# Antibody Fv design against a mycobacterial HTH protein

The target was an HTH cro/C1-type domain-containing protein from Mycobacteriaceae.

Target sequence: MGIDLFPGITKPTSRDRLGIELADEQLGMIFGMRRVRQECGLSISEVAEAMKVDPAQVSRLESGATNPTMATLRRYAKAVGAVFRVQVRHWQDEQTRMVKRSVEAWESRDEAPSSAEVVSPEFHLKQISAPR

Starting Fv, with heavy (HC) and light (LC) chains each numbered sequentially: VH: EVQLVESGGGVVQPGRSLRLSCAASEFTGRVIEAHWVRQAPGKGLEWVALIDIILNSKYYADSVKGRFTISRDNSKNTLYLQMNSLRAEDTAVYYCARLLYDYAEPGLTTEVWGQGTTVTVSS VL: EIVMTQSPAFMSATPGDKVNISCKASQDVSFDLNWYQQKPGEAAIFIIQEASKLLPGISPRFSGSGYGTDFTLTINNIESEDAAYYFCLQRDRIPSTFGGGTKVEIK

Predicted structure:
């Protein structure tokens, strides 16, 4: 239990929210690569053959039912022709970047950025804010 | 409990446009995709369009490519289908659906469908 | 495009019957076959995920089986409330495609 330096704050810690965001990124990697397979017209059987595993293993990977190793993820990505790129930032730096991009979107009213940058619902909650 | 409500259907002449909306009653879990499905009178179901929330990519049935556009607003609670250059064969009940991932049960998804909105294209 | 052929198109059942509905894919779709129930004027309900996974809140009288191209939805001990339109959907390839549906009536 951390020390409450700001009395009156009752929602989960920033580190707890980070855990949820990381789970979302992991799920997005898996489902994003599955979408690449579908776009390429590859069957699970063809991917399984390229990976030298049975089709049930590929199906379970694609559903999010397993906890694959990075080696397995790389073999799967290669088999479907998917590329993933990783950027790692401190979570506080990432929060600042997300706020800046949301403010720019509000001011410009331009097309929303990528889904990763539009995921923060607190900006929409601010727009919808409940009466006082 | 999440409910999806479609709106924007109606009777229009061929060549005209309609915009369908699909609103969620509340914020839901992790939405991984959203799509539109239609059912013409006396016929089976036909997939129309899909938006992949993760990749932010859009896919269309051949019968509607170039005429229909799927989109969502920045709130993520509303899905749209812009239907241009409408034809008689577009007459159908249009359903929206959202596919949700359940972190508590890995590998389980749920899919929520709306009640549908009717589009009639006739002279 | 993967064609889904569903049979029978129509059936009538008596309460207590065991009912089987077939769905056949024109190409291998592995386990990626869903089943839905739709009652007249209502939203469709998702009942079976990935050929055999029963969704939460769905009666255990429903079960699914199959892999590859041949799939079956089974309704054990059918009840009057099960009268509905049942359809399958493959999600393995884009575009996702539906079976033609099976209308089930209860006498």
């Amino acid at each position: 239990m951390g020390i409450d330096l700001f009395p009156g704050i009752t929602k989960p810690t920033s580190r707890d929210r980070l855990g949820i965001e990381l789970a979302d990124e992991q799920l997005g990697m898996i489902f994003g690569m599955r979408r690449v397979r579908q776009e390429c017209g590859l069957s699970i059987s063809e991917v399984a053959e390229a990976m030298k595993v049975d089709p049930a293993q590929v199906s379970r990977l694609e559903s999010g039912a397993t906890n694959p190793t990075m080696a397995t993820l790389r073999r799967y990505a290669k088999a479907v022709g998917a590329v993933f790129r990783v950027q790692v930032r401190h979570w506080q730096d990432e929060q600042t970047r997300m706020v800046k991009r949301s403010v720019e979107a509000w001011e410009s009213r331009d097309e929303a950025p990528s889904s990763a940058e539009v995921v923060s619902p607190e900006f929409h909650l601010k727009q919808i804010s409940a009466p006082r | 409990e999440v409910q999806l409500v479609e709106s924007g259907g109606g009777v229009v002449q061929p060549g005209r446009s309609l915009r369908l909306s699909c609103a969620a009653s509340e914020f839901t879990g992790r939405v991984i995709e959203a799509h539109w499905v239609r059912q013409a009178p006396g016929k089976g179901l036909e997939w129309v369009a899909l938006i992949d929330i993760i990749l932010n990519s859009k896919y269309y049935a051949d019968s509607v490519k170039g005429r229909f556009t799927i989109s969502r607003d920045n709130s993520k609670n509303t899905l749209y289908l812009q239907m241009n250059s409408l034809r008689a064969e577009d007459t159908a009940v249009y359903y929206c659906a959202r596919l949700l991932y359940d972190y508590a049960e890995p590998g389980l998804t749920t899919e929520v469908w709306g009640q549908g909105t009717t589009v009639t294209v006739s002279s | 495009e993967i064609v889904m052929t569903q049979s029978p198109a129509f059936m009538s059942a008596t309460p207590g019957d065991k009912v089987n509905i077939s769905c056949k894919a024109s190409q291998d779709v592995s386990f990626d076959l869903n089943w839905y129930q739709q009652k007249p004027g209502e939203a469709a309900i998702f009942i079976i995920q990935e050929a055999s996974k029963l969704l939460p809140g769905i009666s255990p009288r429903f079960s699914g089986s199959g892999y590859g191209t041949d799939f079956t939805l089974t309704i054990n001990n059918i009840e009057s409330e099960d009268a509905a339109y049942y359809f399958c959907l493959q999600r393995d390839r884009i575009p996702s495609t539906f079976g033609g549906g099976t209308k089930v009536e209860i006498k």

All structures and effects on binding were computed estimates, and none was tested experimentally.

## The heavy-chain loops around target F31 and R35

In trial 1, grafting HC F27L, HC D52Y and LC K53N onto the starting design, the initial reference, greatly loosened its predicted grip on the target. HC D52 in CDR-H2 had formed a salt bridge with target R35, whereas HC F27 had no stable contact and LC K53 only grazed target S63. The variant could not be placed reliably. Losing the charge that paired with the arginine was a plausible cause, although that change was not isolated.

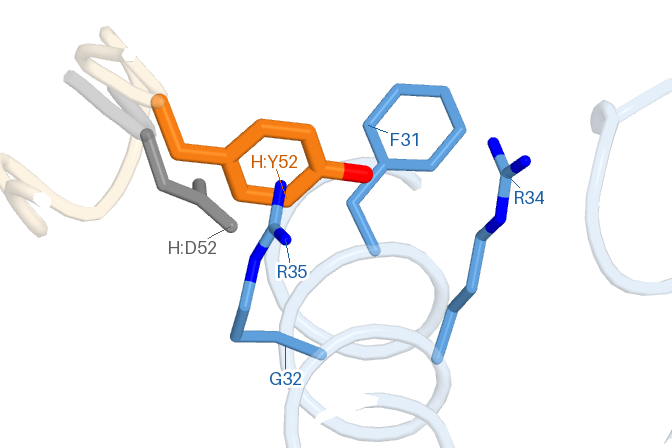
HC D52Y near target F31, G32, R34 and R35, with the old side chain in gray, the new one in orange and the target residues in blue. Only one of the repeated predictions is pictured each time, with dashes for its possible hydrogen bonds; only those that persist from model to model count as bonds in the text.

When HC L50Y and HC Y101W were applied in trial 2, binding was predicted to weaken. HC L50 in CDR-H2 had lightly touched target R35, while HC Y101 in CDR-H3 lay against target L27 and F31 and hydrogen-bonded to the backbone of target G64. Both replacements were larger and might have crowded these sites, but no dependable model of the complex emerged.

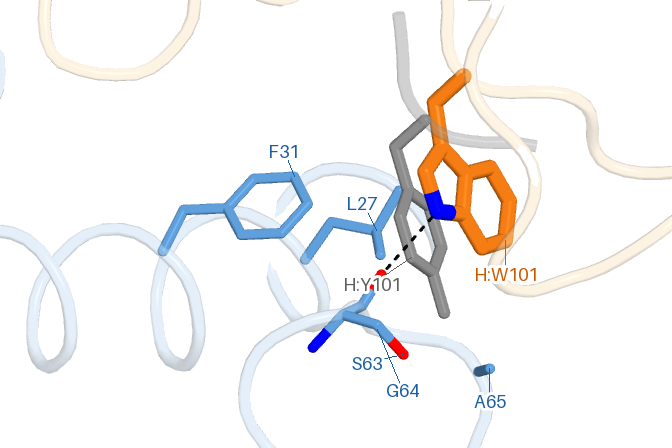
HC Y101W with target L27, F31, S63, G64 and A65.

## The interface edges at target D24 and S45

The trial 3 mutant carried HC Y103F and LC S30Y; predicted binding was roughly preserved, and the reference was retained. HC F103 still rested on target A23, D24 and L27, but the hydrogen bonds to target D24 were gone. In CDR-L1, LC Y30 kept contact with target I44, reached target P55 and S59, and hydrogen-bonded to the backbone of target A56. As the binder shifted, LC F31 left target A56 and LC R91 lost a backbone hydrogen bond to target R34. These gains and losses may have cancelled.

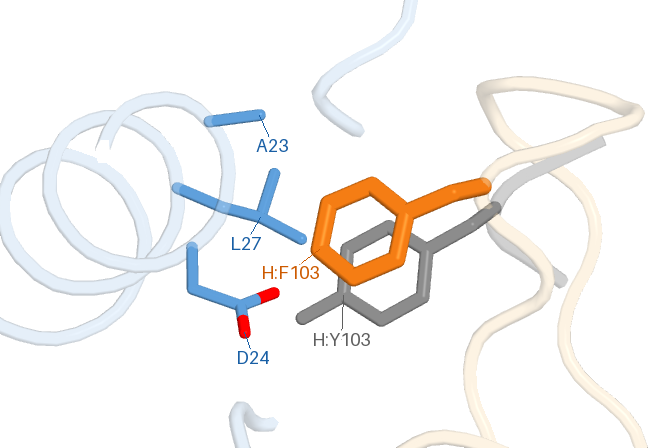
HC Y103F beside target A23, D24 and L27.

With HC R30L, E105Q and T110V in trial 4, the binder was predicted to hold the target more firmly, and it became the reference. HC R30 in CDR-H1 had contacted only target D24, whereas leucine also reached target L27 and F31, a nonpolar patch suited to an aliphatic side chain. In CDR-H3, HC V110 gained contact with target M1, while HC position 105 remained without a stable partner. The binder moved, and HC Y103 no longer packed against target D24. Better coverage of the nonpolar patch was a reasonable explanation, though the changes were only assessed together.

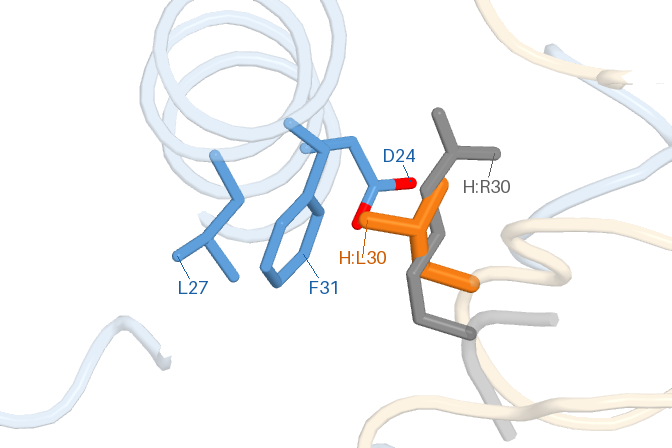
HC R30L with target D24, L27 and F31.

Introducing LC D28W and LC K53R into the reference in trial 5 loosened its modelled grip sharply. LC D28 in CDR-L1 had hydrogen-bonded to target S45, and LC K53 in CDR-L2 had only brushed target S63. No trustworthy binding arrangement was found. A tryptophan side chain cannot accept a hydrogen bond as aspartate does, which may have contributed.

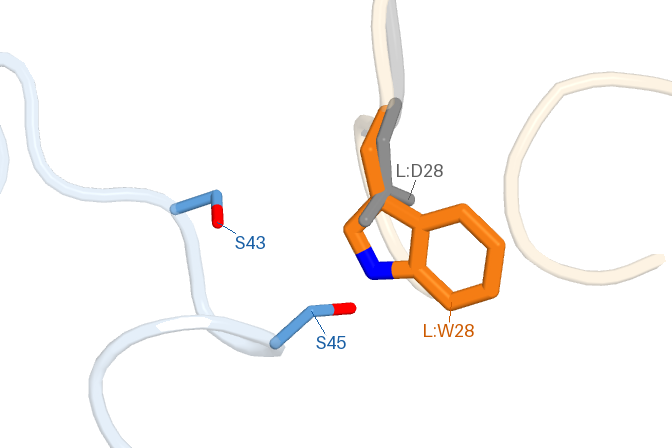
LC D28W, superimposed on the earlier design's pose, near target S43 and S45.

## The light-chain surface and neighbouring heavy-chain loops

When LC D32Q and LC I94L were applied in trial 6, binding was predicted to strengthen, and both entered the reference. LC position 32 in CDR-L1 exchanged a salt bridge with target R34 for packing against target I44 and a hydrogen bond to target S59. LC L94 in CDR-L3 contacted target E39 as well as Q38. In the shifted complex, the backbone hydrogen bond of LC D92 moved from target Q38 to R37, and LC F31 lost contact with target S59. LC R93 met target G41 and moved away from the similarly charged target R37. Broader packing and reduced repulsion may together have outweighed the lost salt bridge.

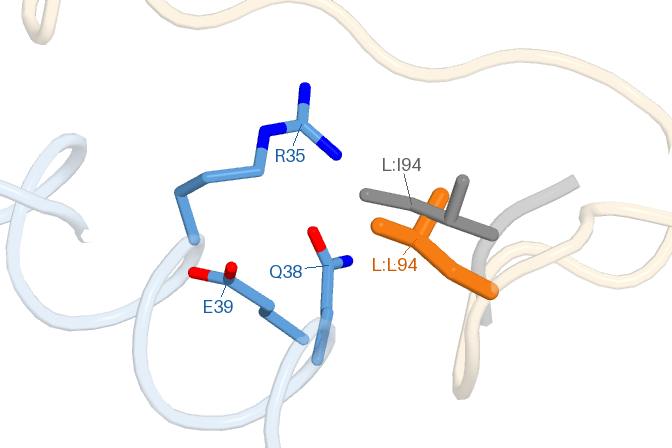
LC I94L beside target R35, Q38 and E39.

The trial 7 mutant combined HC I32W, LC E50H and LC L94H; computed binding was greatly diminished. HC I32 in CDR-H1 had rested on target F31, LC L94 had lain against target Q38 and E39, and LC E50 had skimmed target S59 and S63. Rigid rings might have fitted these sites poorly, but the complex was too uncertain to locate a cause.

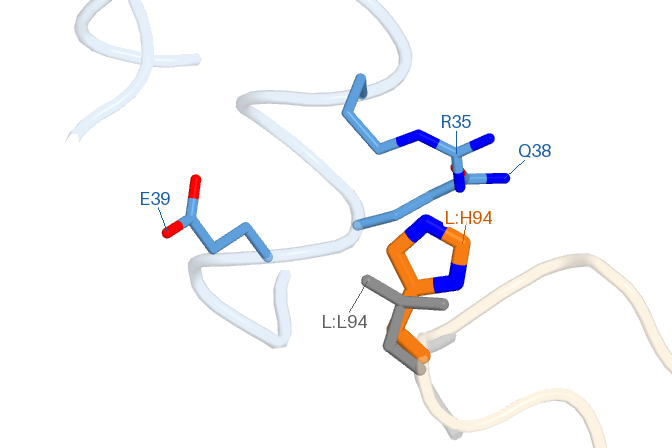
LC L94H, overlaid on the earlier design's pose, with target R35, Q38 and E39.

With HC Y103L and HC G107T in trial 8, the binder was predicted to hold the target far less firmly. In CDR-H3, HC Y103 had covered target A23 and L27 and hydrogen-bonded to target D24, while HC G107 lay at the fringe of target S63, G64 and A65. Leucine lacked the ring and hydroxyl, and threonine could have restricted the loop. Without a reliable structure, both explanations remained tentative.

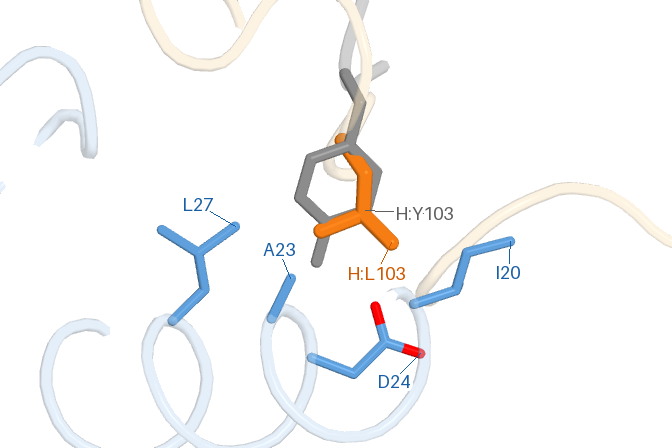
HC Y103L, placed on the earlier design's pose, near target I20, A23, D24 and L27.

Grafting HC I32W and LC Q32W onto the reference in trial 9 loosened its predicted grip. HC W32 contacted target F31, as isoleucine had. LC W32 spread across target R34, S59, E62 and S63, but gave up the contact with target I44 and the hydrogen bond to target S59. The binder shifted, gaining hydrogen bonds from LC S30 to target S59 and from the LC D92 backbone to target Q38, while losing that between LC D28 and target S45, among other contacts. The ring's wider footprint apparently did not compensate for what the two changes disturbed.

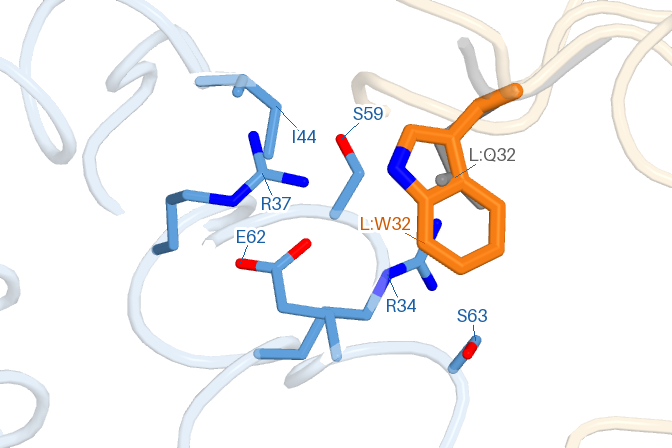
LC Q32W among target R34, R37, I44, S59, E62 and S63.

## The target R35 helix and the loop at G64

When HC L50W, HC L55M, LC D28Y and LC L94Q were applied in trial 10, binding was expected to weaken greatly. HC W50 still contacted target R35, and HC M55 still lay against target G32 and R35, although the binder moved. LC Y28 replaced the hydrogen bond to target S45 with packing, and LC Q94 kept target Q38 but lost E39. The light-chain losses may have mattered, but the contacts did not clearly explain so large a decline.

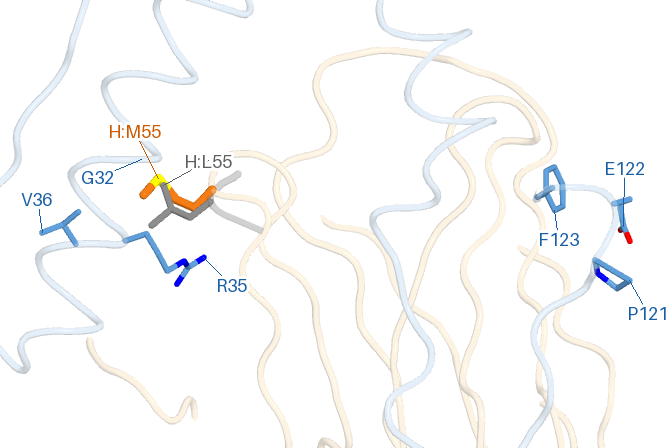
HC L55M with target G32, R35, V36, P121, E122 and F123.

The trial 11 mutant carried HC G29S, I32L and G107K; predicted binding fell steeply. HC position 29 still had no lasting contact, HC L32 retained target F31, and HC K107 settled against target A65. The binder shifted, and HC L30 lost target F31. These modest differences explained little, although replacing two glycines might have strained the loops.

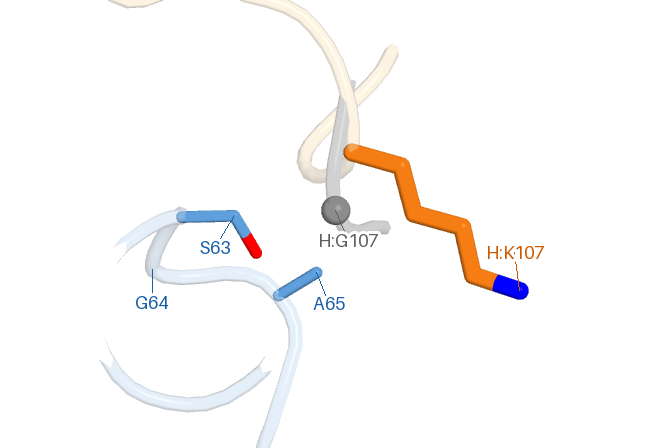
HC G107K beside target S63, G64 and A65.

With HC L99F and LC D92N in trial 12, the modelled binder held the target less firmly. HC position 99 in CDR-H3 made no stable contact with either side chain. In CDR-L3, LC N92 preserved the backbone hydrogen bond to target R37, but a neutral hydrogen bond replaced the salt bridge. Nearby, LC R93 traded packing against target S43 for a hydrogen bond to the backbone of target G41. Loss of the charge pair was the most evident explanation, though it was not tested alone.

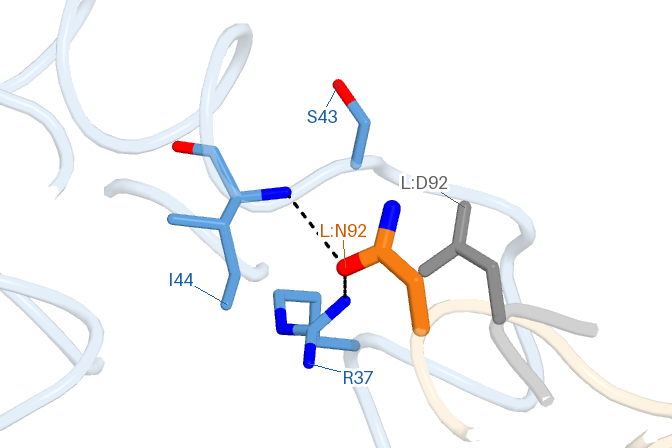
LC D92N near target R37, S43 and I44.

Adding HC I53P, Y59R, Y101W and G107E to the reference in trial 13 loosened its computed grip. HC Y59 in CDR-H2 had packed against target R35 and E39 and hydrogen-bonded to the latter. Arginine scarcely reached that glutamate, despite its complementary charge. HC W101 kept target L27 and F31 but hydrogen-bonded to the backbone of target S63 instead of G64. HC position 53 stayed without a stable contact, while HC E107 and P106 met target A65 and HC I54 met target F31. These gains may have failed to offset the lost HC Y59 contacts.

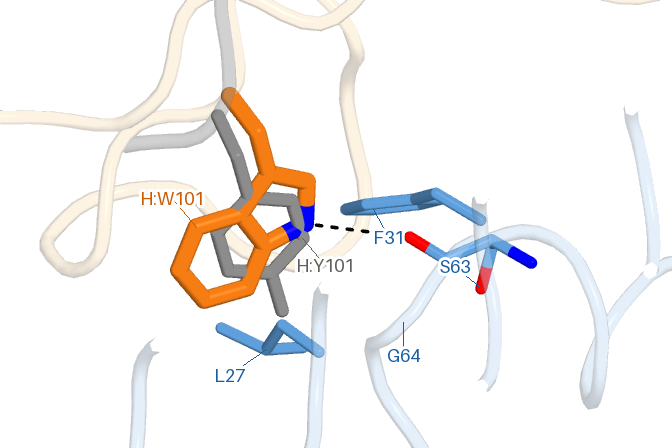
HC Y101W with target L27, F31, S63 and G64.

When HC N56D, L99F, D102S and L108Y were applied in trial 14, binding was predicted to strengthen, and the variant became the reference. HC N56 in CDR-H2 had grazed target V118, but neither its replacement nor the three CDR-H3 positions made a stable contact. The binder shifted, and HC Y101 gained packing against target G64. Direct contacts of the changed residues did not explain the improvement, which may have arisen through loop conformation.

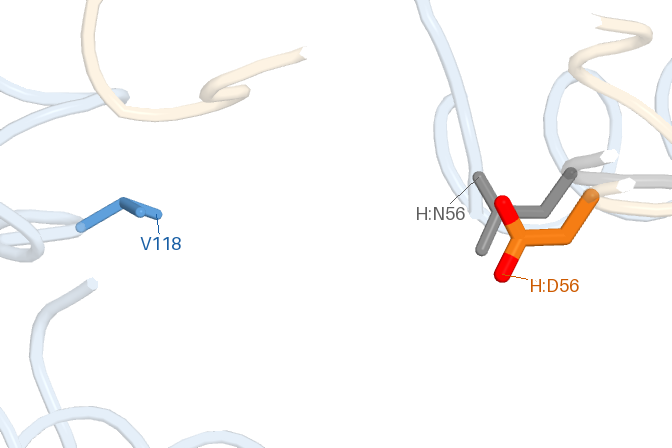
HC N56D and target V118.

## The resulting interface

The trial 14 design was the best overall, with predicted binding far better than at the start, although its interface was modelled with only moderate confidence. It carried HC R30L, N56D, L99F, D102S, E105Q, L108Y and T110V, together with LC D32Q and I94L.

Final sequence: VH: EVQLVESGGGVVQPGRSLRLSCAASEFTGLVIEAHWVRQAPGKGLEWVALIDIILDSKYYADSVKGRFTISRDNSKNTLYLQMNSLRAEDTAVYYCARFLYSYAQPGYTVEVWGQGTTVTVSS VL: EIVMTQSPAFMSATPGDKVNISCKASQDVSFQLNWYQQKPGEAAIFIIQEASKLLPGISPRFSGSGYGTDFTLTINNIESEDAAYYFCLQRDRLPSTFGGGTKVEIK

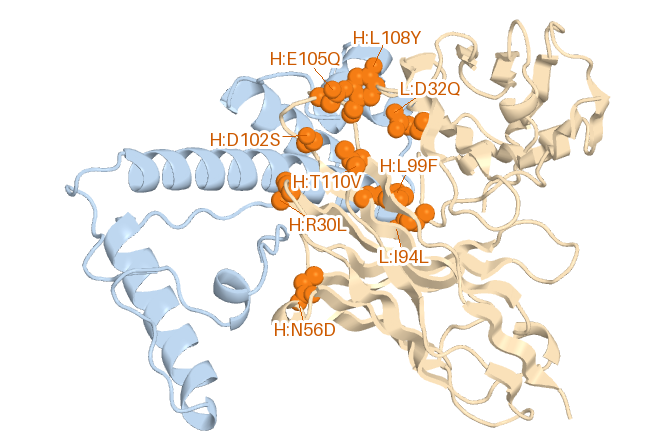
The whole final complex, with the target in pale blue, the binder in pale orange and side chains differing from the start as orange spheres.

The predictions favored nonpolar coverage of target L27 and F31 by HC L30, I32 and Y101, with HC Y103 supplying both packing and hydrogen bonds around target D24. Target R35 was met by acidic HC E33 and D52, flanked by HC L50, L55 and Y59, the last also bonding to target E39. On the light chain, the favored design placed LC D92 opposite target R37, the hydrogen-bonding LC D28 and Q32 at target S45 and S59, and aliphatic LC L94 against target Q38 and E39.

Because every trial combined changes, these preferences remained inferences. The predictions disfavored combinations that removed the acid at HC D52, LC D28 or LC D92, replaced HC G107 or LC L94, or introduced larger aromatic side chains at HC positions 32, 50 or 101 or LC position 32. Overall, they favored moderately sized side chains that extended packing while preserving the charge pairs with target R35 and R37.